# Designing a minibinder for a Pseudomonas acetyltransferase

Target acetyltransferase: MPDRGRPHGRGSGHLIHRPLATAPDPDDASPDHCWLMRRDLTAAIPLAPWPPGVTCVSLTPRHSLQAHSLLTQSHLLEDGQWLHHPDWLDAFEHNPEFDRSRCFVAIDSDRVVGVITCWTSAFIKDLAVYPDYRNRGIGAALLHHLFVHLKRCGEAAVDLKVMENNQVARRLYEKSDLSYVARLAVMRN

Starting minibinder: MSSSDLYPTEEALEELAILFFESGLSAEEYLREFEASPEAERFSEADREQLAVRLRRIEERAAR

Predicted starting complex, target first:
């Protein structure tokens, strides 16, 4: 193939990502890869009702201890690296991307049973549901609540990252109409 | 030529956002400096796009 007229040496990372209709099969999931996923918020957002007895409220400092406990127990990150509650709360609320209006908890009988947090950039930071409450639609309801809120704020899309081998989370996101945008080989912590 | 097979984690983007906030620069100024630096080549195109969105939103929020 002649390469006359093609720019070389631009130094850009203009690699063409392998186009995928979907993510790789579960048997081929890599522990060293993650996916950027995106949901379009310009179209109508289907309802995702809350289970009976579960309500959604803003994540305020009064819920922060339970939210922290839930996040650390979910084991979404490598072990042993979570800050204990006071330092975590300080880092979270003083992060320049922090936006309290985009952070919610699901409550059942005064217990925090789910949490979702989202940065000012419409990037979902965390999503967790207690194991005993999984498969009741709480994760989908939290996502839906956030999507509706972000749409009302004028956001055209919402993004997140998910490890390729986290099949449970990926299935939830696929069912919540997020699409795969980019696959990244990431450094392990 | 091609990007690295290993990209920094999400924590690296969060650290850059904090450094931007502490820098006192505008988002445009910081992004120009970052993209001109060797460090930018270590990030994927997707992450560099994410960084730009994050910095502009931080700037917009601070201006309110």
């Amino acid at each position: 193939m002649p390469d006359r007229g093609r720019p070389h040496g631009r130094g850009s990372g203009h690699l063409i990502h392998r186009p995928l209709a979907t993510a790789p099969d579960p048997d081929d999931a890599s522990p060293d890869h993650c996916w950027l996923m995106r949901r379009d918020l310009t179209a109508a957002i289907p309802l995702a009702p809350w289970p009976p007895g579960v309500t959604c409220v803003s994540l305020t400092p009064r819920h922060s201890l339970q939210a922290h406990s839930l996040l650390t127990q979910s084991h979404l990150l490598e072990d042993g690296q979570w800050l204990h509650h006071p330092d975590w709360l300080d880092a979270f609320e003083h992060n320049p991307e922090f936006d309290r209006s985009r952070c919610f908890v699901a409550i059942d009988s005064d217990r925090v049973v789910g949490v979702i947090t989202c940065w000012t950039s419409a990037f979902i930071k965390d999503l967790a549901v207690y194991p005993d409450y999984r498969n009741r639609g709480i994760g989908a309801a939290l996502l839906h609540h956030l999507f509706v809120h972000l749409k009302r704020c004028g956001e055209a899309a919402v993004d997140l990252k998910v490890m390729e081998n986290n099949q449970v989370a990926r299935r939830l996101y696929e069912k919540s109409d997020l699409s795969y945008v980019a696959r990244l080989a990431v450094m392990r912590n | 030529m091609s990007s690295s097979d290993l990209y920094p984690t999400e924590e690296a983007l969060e650290e850059l956002a904090i450094l931007f906030f502490e820098s006192g620069l505008s988002a445009e100024e910081y992004l120009r400096e970052f993209e001109a630096s060797p460090e930018a080549e270590r990030f994927s195109e997707a992450d560099r796009e994410q960084l730009a969105v994050r910095l502009r939103r931080i700037e917009e929020r601070a201006a309110r």

All structures here are computed, so read every effect on binding as a prediction rather than a measurement.

## 1. Positions 44 and 50

Problem: Binder Ser44 grazes target Leu184, and binder Gln50 hydrogen-bonds to target Asp159. What follows from mutating serine 44 to alanine and glutamine 50 to leucine?

Solution: The pair is predicted to stabilize the complex and becomes the template. The binder shifts, Ala44 remains marginal, and Leu50 meets target Leu36. That hydrophobic contact may outweigh the lost bond, though neither mutation is tested alone.

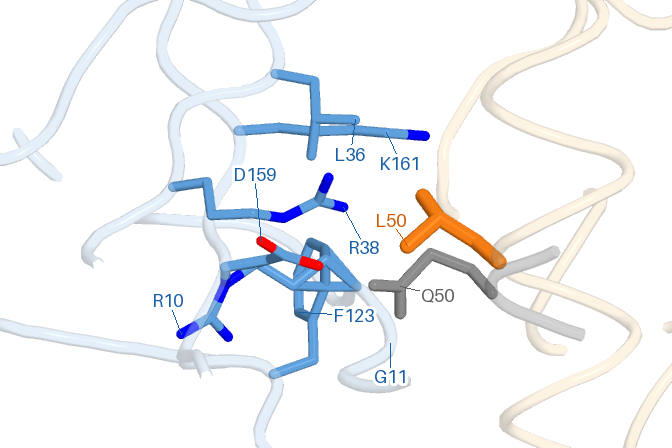
Glutamine 50 to leucine near target Leu36 and Asp159, with the old side chain gray, the new orange and target residues blue. Here and below, any dashes link polar atoms that lie close in one sampled model; the discussion ignores those that don't recur across predictions.

## 2. Position 21

Problem: Phe21, in the binder's first helix, rests against target Pro96. How does phenylalanine 21 to tyrosine fare?

Solution: It is predicted to be harmless, and the template stays. Tyr21 keeps the contact, so the hydroxyl seems to add little.

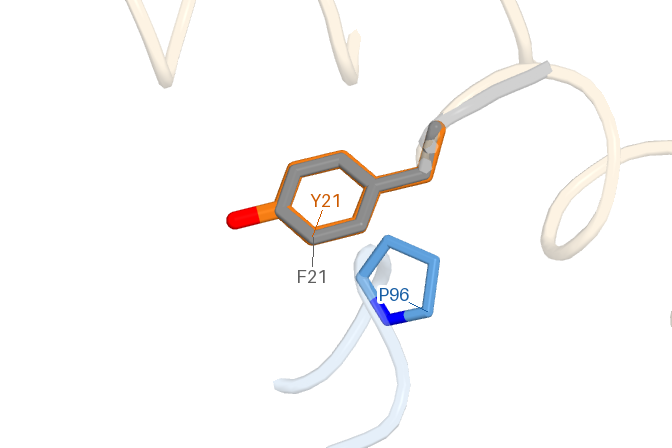
Phenylalanine 21 to tyrosine beside target Pro96.

## 3. Position 54

Problem: Arg54, in the binder's fourth helix, salt-bridges target Glu97 and touches Ser121 and Phe123. What about arginine 54 to asparagine?

Solution: The calculation strongly disfavors it and yields no reliable binding arrangement. Short, neutral asparagine probably cannot replace arginine's reach and charge.

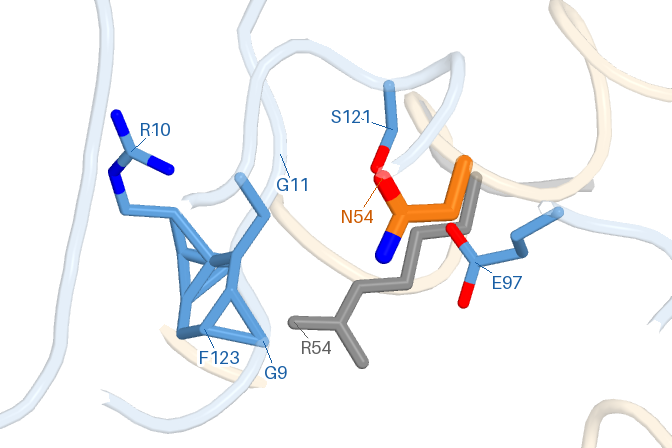
Arginine 54 to asparagine, overlaid on the template's pose, near target Glu97, Ser121 and Phe123.

## 4. Positions 10 and 50

Problem: Binder Glu10 contacts target Phe123 and salt-bridges Lys161, while binder Leu50 touches target Leu36. What happens with glutamate 10 to glutamine and leucine 50 to glutamine?

Solution: This design is predicted to destabilize the complex. Both glutamines touch target Phe123, and Gln50 regains its bond to target Asp159. Losing the salt bridge, the leucine contact or both could explain the decline.

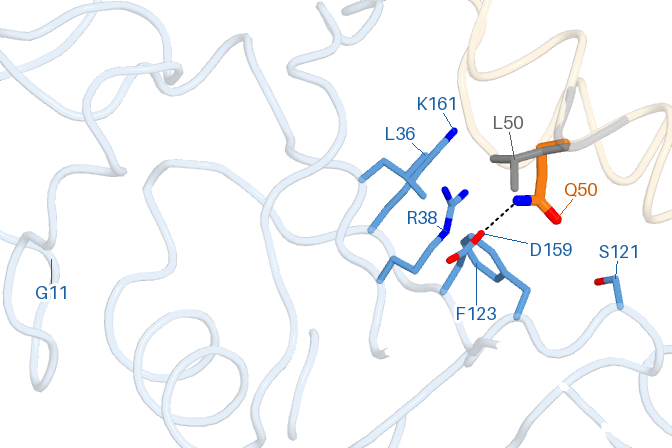
Leucine 50 to glutamine among target Leu36, Phe123 and Asp159.

## 5. Positions 13 and 14

Problem: Binder Leu13 skims target Lys161, and binder Glu14 salt-bridges target Lys125. What do leucine 13 to glutamine and glutamate 14 to glutamine do?

Solution: Together they are predicted to be harmful. Gln13 stays peripheral, while Gln14 hydrogen-bonds to target Asn95 and Glu97 and touches Trp119. The lost charge may matter, but the binder also moves, separating Leu50 from target Leu36.

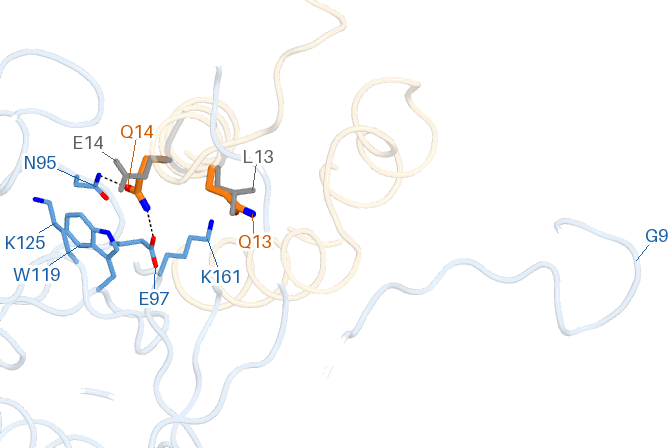
Leucine 13 and glutamate 14 to glutamine near target Asn95, Glu97, Lys125 and Lys161.

## 6. Positions 9 and 57

Problem: Binder Thr9 touches target Val186 and Met187. Binder Arg57 lies against target Thr120 and Ser121, bonding to Thr120's backbone and salt-bridging Glu155, despite positive Arg102 nearby. How do threonine 9 to tryptophan and arginine 57 to leucine fare?

Solution: The prediction is a sharply destabilized complex. Trp9 contacts target Lys161 and Val186, while Leu57 retains only target Ser121. Arginine's missing polar bonds are a plausible cause, though the bulky tryptophan may contribute.

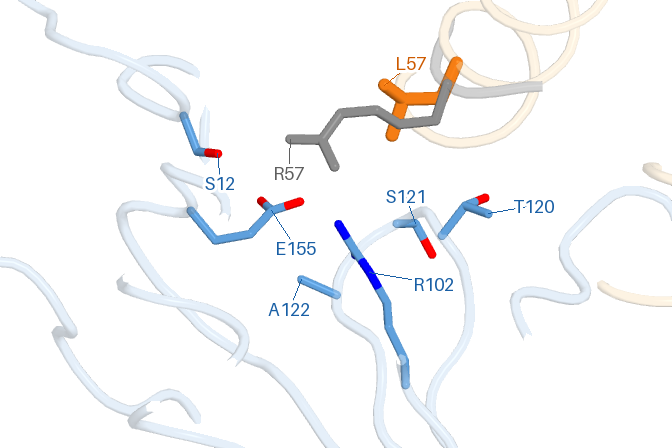
Arginine 57 to leucine near target Thr120, Ser121 and Glu155.

## 7. Positions 57 and 61

Problem: Binder Arg57 pairs with target Glu155. Binder Arg61 salt-bridges target Asp99, touches Thr120 and bonds to Phe98's backbone. What comes of arginine 57 to glutamine with arginine 61 to tryptophan?

Solution: The combination is predicted to be very harmful, and the binder cannot be placed with confidence. This acidic patch probably needs positive partners, although the two effects cannot be separated.

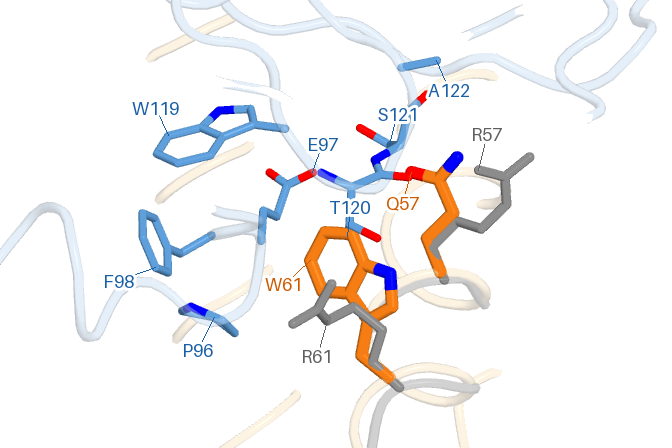
Arginine 57 to glutamine and arginine 61 to tryptophan, overlaid on the template's pose, near target Phe98 and Thr120.

## 8. Position 8

Problem: Pro8, starting the binder's first helix, brushes target Ala185 and Met187. Does proline 8 to glutamine matter?

Solution: The calculation is indifferent, so the template stands. The binder shifts, and Gln8 only grazes target Met187, suggesting a minor role here.

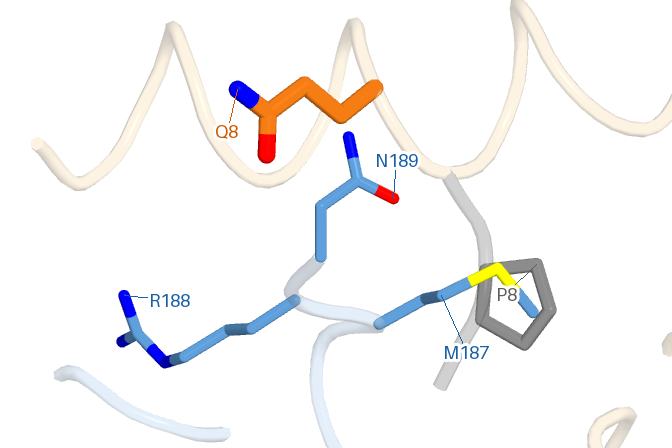
Proline 8 to glutamine near target Met187, with the old binder overlaid on the new pose.

## 9. Positions 46 and 50

Problem: Binder Ala46 sits at the fringe of target Leu36 and Ala182, and binder Leu50 contacts target Leu36. What about alanine 46 to methionine and leucine 50 to glutamate?

Solution: This design is heavily disfavored by the calculation, with no trustworthy docked structure. Glu50 might repel target Asp159, or Met46 might crowd the interface.

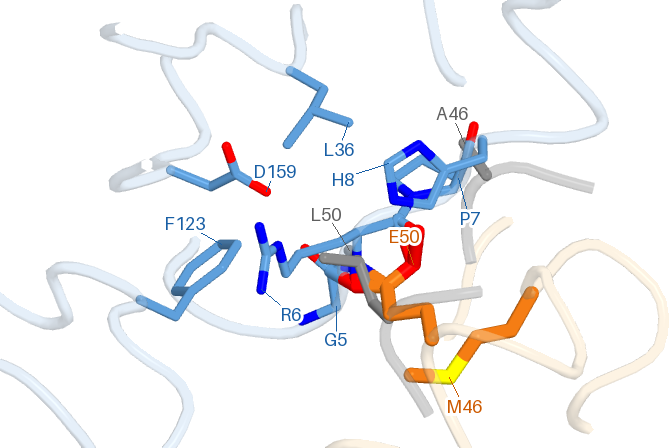
Alanine 46 to methionine and leucine 50 to glutamate near target Leu36 and Asp159.

## 10. Positions 10 and 21

Problem: Binder Glu10 engages target Lys161 and Phe123, and binder Phe21 meets target Pro96. What results from glutamate 10 to isoleucine and phenylalanine 21 to isoleucine?

Solution: They are predicted to destabilize the complex greatly. Ile21 still reaches target Pro96, but Ile10 has no lasting contact. As in design 4, losing glutamate is a suspect, though again not isolated.

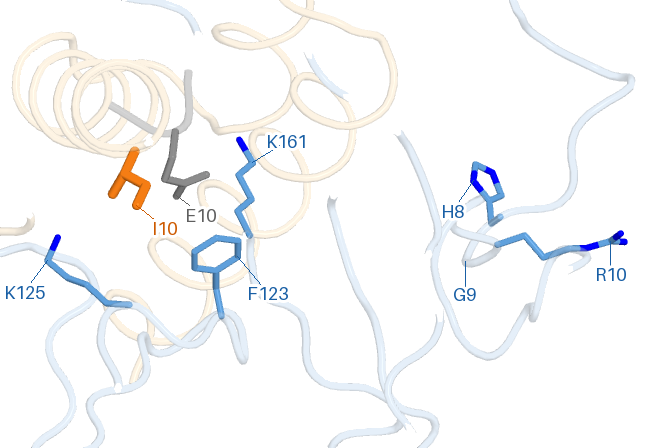
Glutamate 10 to isoleucine near target Phe123 and Lys161.

## 11. Position 18

Problem: Binder Ile18 also leans on target Pro96. What does isoleucine 18 to valine do?

Solution: The swap is predicted to be neutral and is not kept. Val18 preserves the contact, so a smaller hydrophobic group apparently suffices.

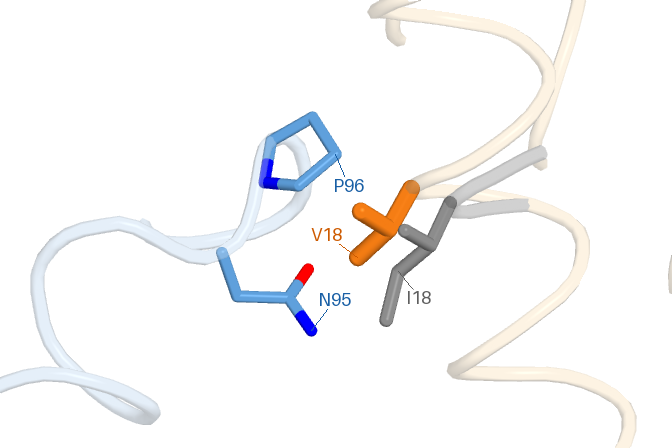
Isoleucine 18 to valine beside target Asn95 and Pro96.

## 12. Positions 6 and 7

Problem: Binder loop residues Leu6 and Tyr7 touch target Ala185, and Tyr7 forms a backbone hydrogen bond with target Met187. How do leucine 6 to alanine and tyrosine 7 to phenylalanine fare?

Solution: Predicted stability hardly changes, leaving the template in place. Ala6 disengages, while Phe7 relocates to target Cys34, Lys161 and Met163, perhaps compensating.

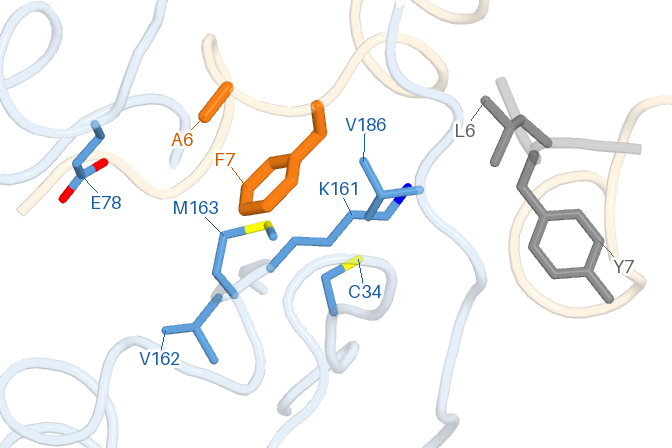
Leucine 6 to alanine and tyrosine 7 to phenylalanine near target Cys34, Lys161 and Met163, with the old binder overlaid on the new pose.

## 13. Positions 6 and 14

Problem: Binder Leu6 contacts target Ala185, and binder Glu14 pairs with target Lys125. What about leucine 6 to tryptophan and glutamate 14 to valine?

Solution: The calculation disfavors them. Trp6 merely skims target Val186 and Met187, and Val14 meets target Trp119. These contacts may not repay those given up.

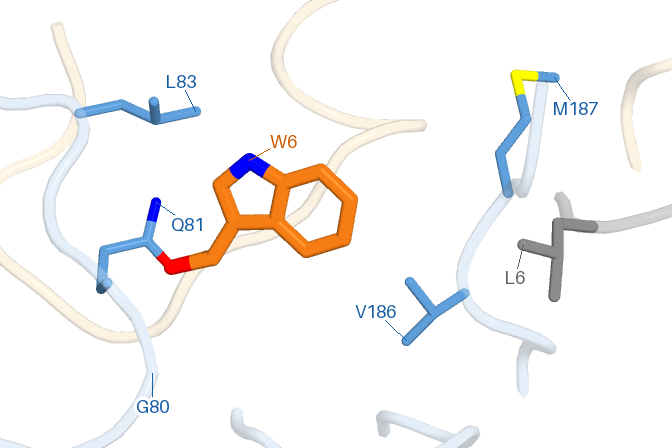
Leucine 6 to tryptophan near target Val186 and Met187, with the old binder overlaid on the new pose.

## 14. Positions 9 and 11

Problem: Binder Thr9 touches target Val186 and Met187, while binder Glu11 grazes target Asn189. What follows from threonine 9 to glutamine and glutamate 11 to arginine?

Solution: The pair is predicted to be helpful and becomes the template. Gln9 lies against target Met187, and Arg11 salt-bridges target Asp79. The binder shifts, bringing Met1 to target Ala128, Val129 and Asn166. Either mutation could drive the gain, which comes despite Glu14 losing its salt bridge.

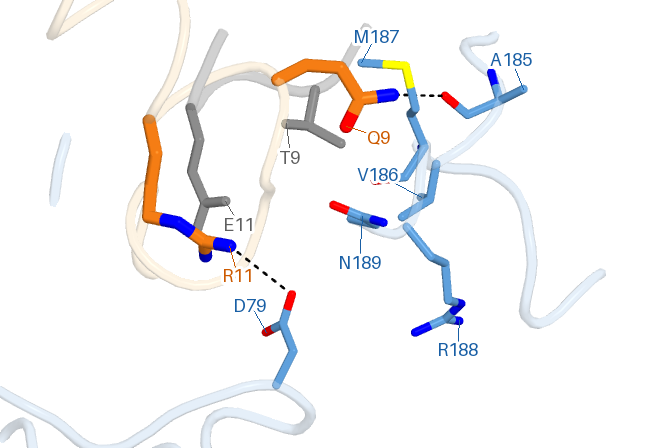
Threonine 9 to glutamine and glutamate 11 to arginine near target Asp79 and Met187.

## 15. Positions 7 and 57

Problem: Binder Tyr7 now nestles against target Cys34, Lys161 and Met163, bonding to Met163's backbone. Binder Arg57 still engages target Thr120, Ser121 and Glu155. How do tyrosine 7 to lysine and arginine 57 to lysine fare?

Solution: They are predicted to destabilize the complex. Lys57 keeps the salt bridge but loses the bond to target Thr120, and Lys7 and Met1 lose their contacts. A positive charge probably suits the site beside target Lys161 poorly, though either mutation may contribute.

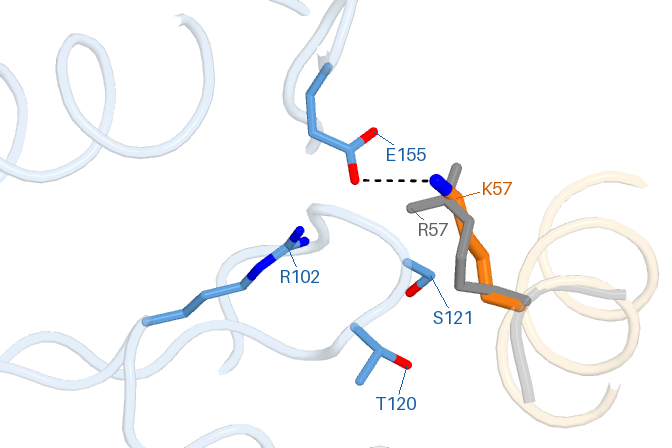
Arginine 57 to lysine near target Thr120, Ser121 and Glu155.

## 16. Position 8

Problem: In this template, binder Pro8 sits against target Met187. What does proline 8 to glutamine do here?

Solution: It is predicted to be harmful. Gln8 only brushes target Gln81 and Asn189, and binder Met1 comes away. Unlike in design 8, proline has a real contact to lose, which may explain the difference.

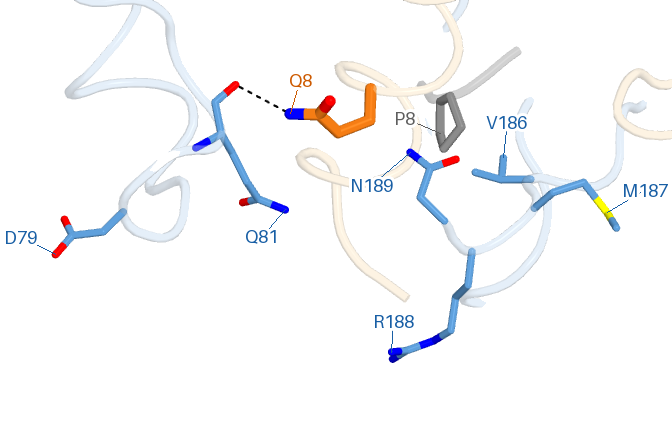
Proline 8 to glutamine near target Gln81, Met187 and Asn189.

## 17. Position 7

Problem: Binder Tyr7 contacts target Cys34, Lys161 and Met163, with a hydrogen bond to Met163's backbone. What about tyrosine 7 to leucine?

Solution: The calculation favors it, making it the template. Leu7 keeps those neighbors without the bond, and binder Pro8 gains target Val186. Hydrophobic fit seems to matter more here than tyrosine's hydroxyl.

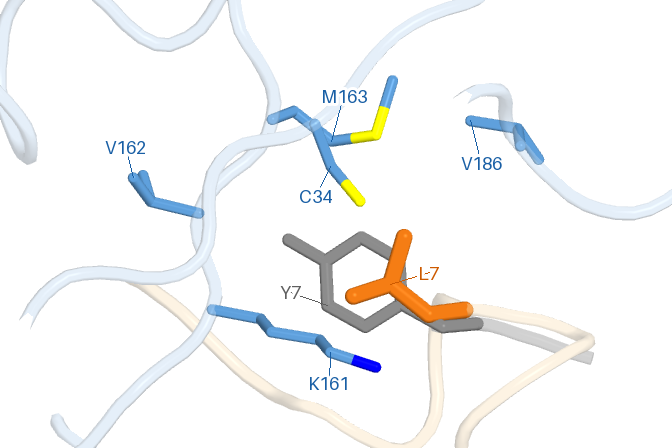
Tyrosine 7 to leucine among target Cys34, Lys161 and Met163.

## What this target wants

The best design carries Leu7, Gln9, Arg11, Ala44 and Leu50, and its confidently modeled complex is predicted to be far more stable than the starting one.

Final minibinder: MSSSDLLPQERALEELAILFFESGLSAEEYLREFEASPEAERFAEADRELLAVRLRRIEERAAR

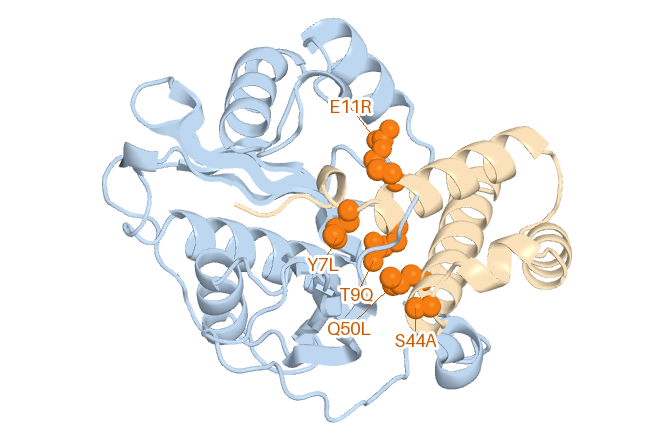
The final complex, with the target pale blue, the binder pale orange and changed side chains as orange spheres.

The predictions favor arginines along the binder's fourth helix: Arg54 for target Glu97, Arg57 for Glu155 and Thr120, and Arg61 for Phe98 and Asp99. Only Arg54 is tested alone. Target Lys161 is matched by acidic binder residues Glu10 and Asp47, the latter untested.

Hydrophobic groups are favored at binder position 7, where leucine meets target Cys34 and Met163, and proline at 8, against target Val186 and Met187. Target Pro96 accepts isoleucine or valine at binder position 18 and phenylalanine or tyrosine at 21. Gln9 bonds to the backbone of target Ala185 and Met187. Arg11 and Leu50 arrive in favored pairs, but neither keeps a clear contact in the final model.

The calculations advise against designs that remove the fourth helix's arginines, neutralize Glu10 or Glu14, or put charge at position 7 or 50, though most of that evidence comes from paired mutations.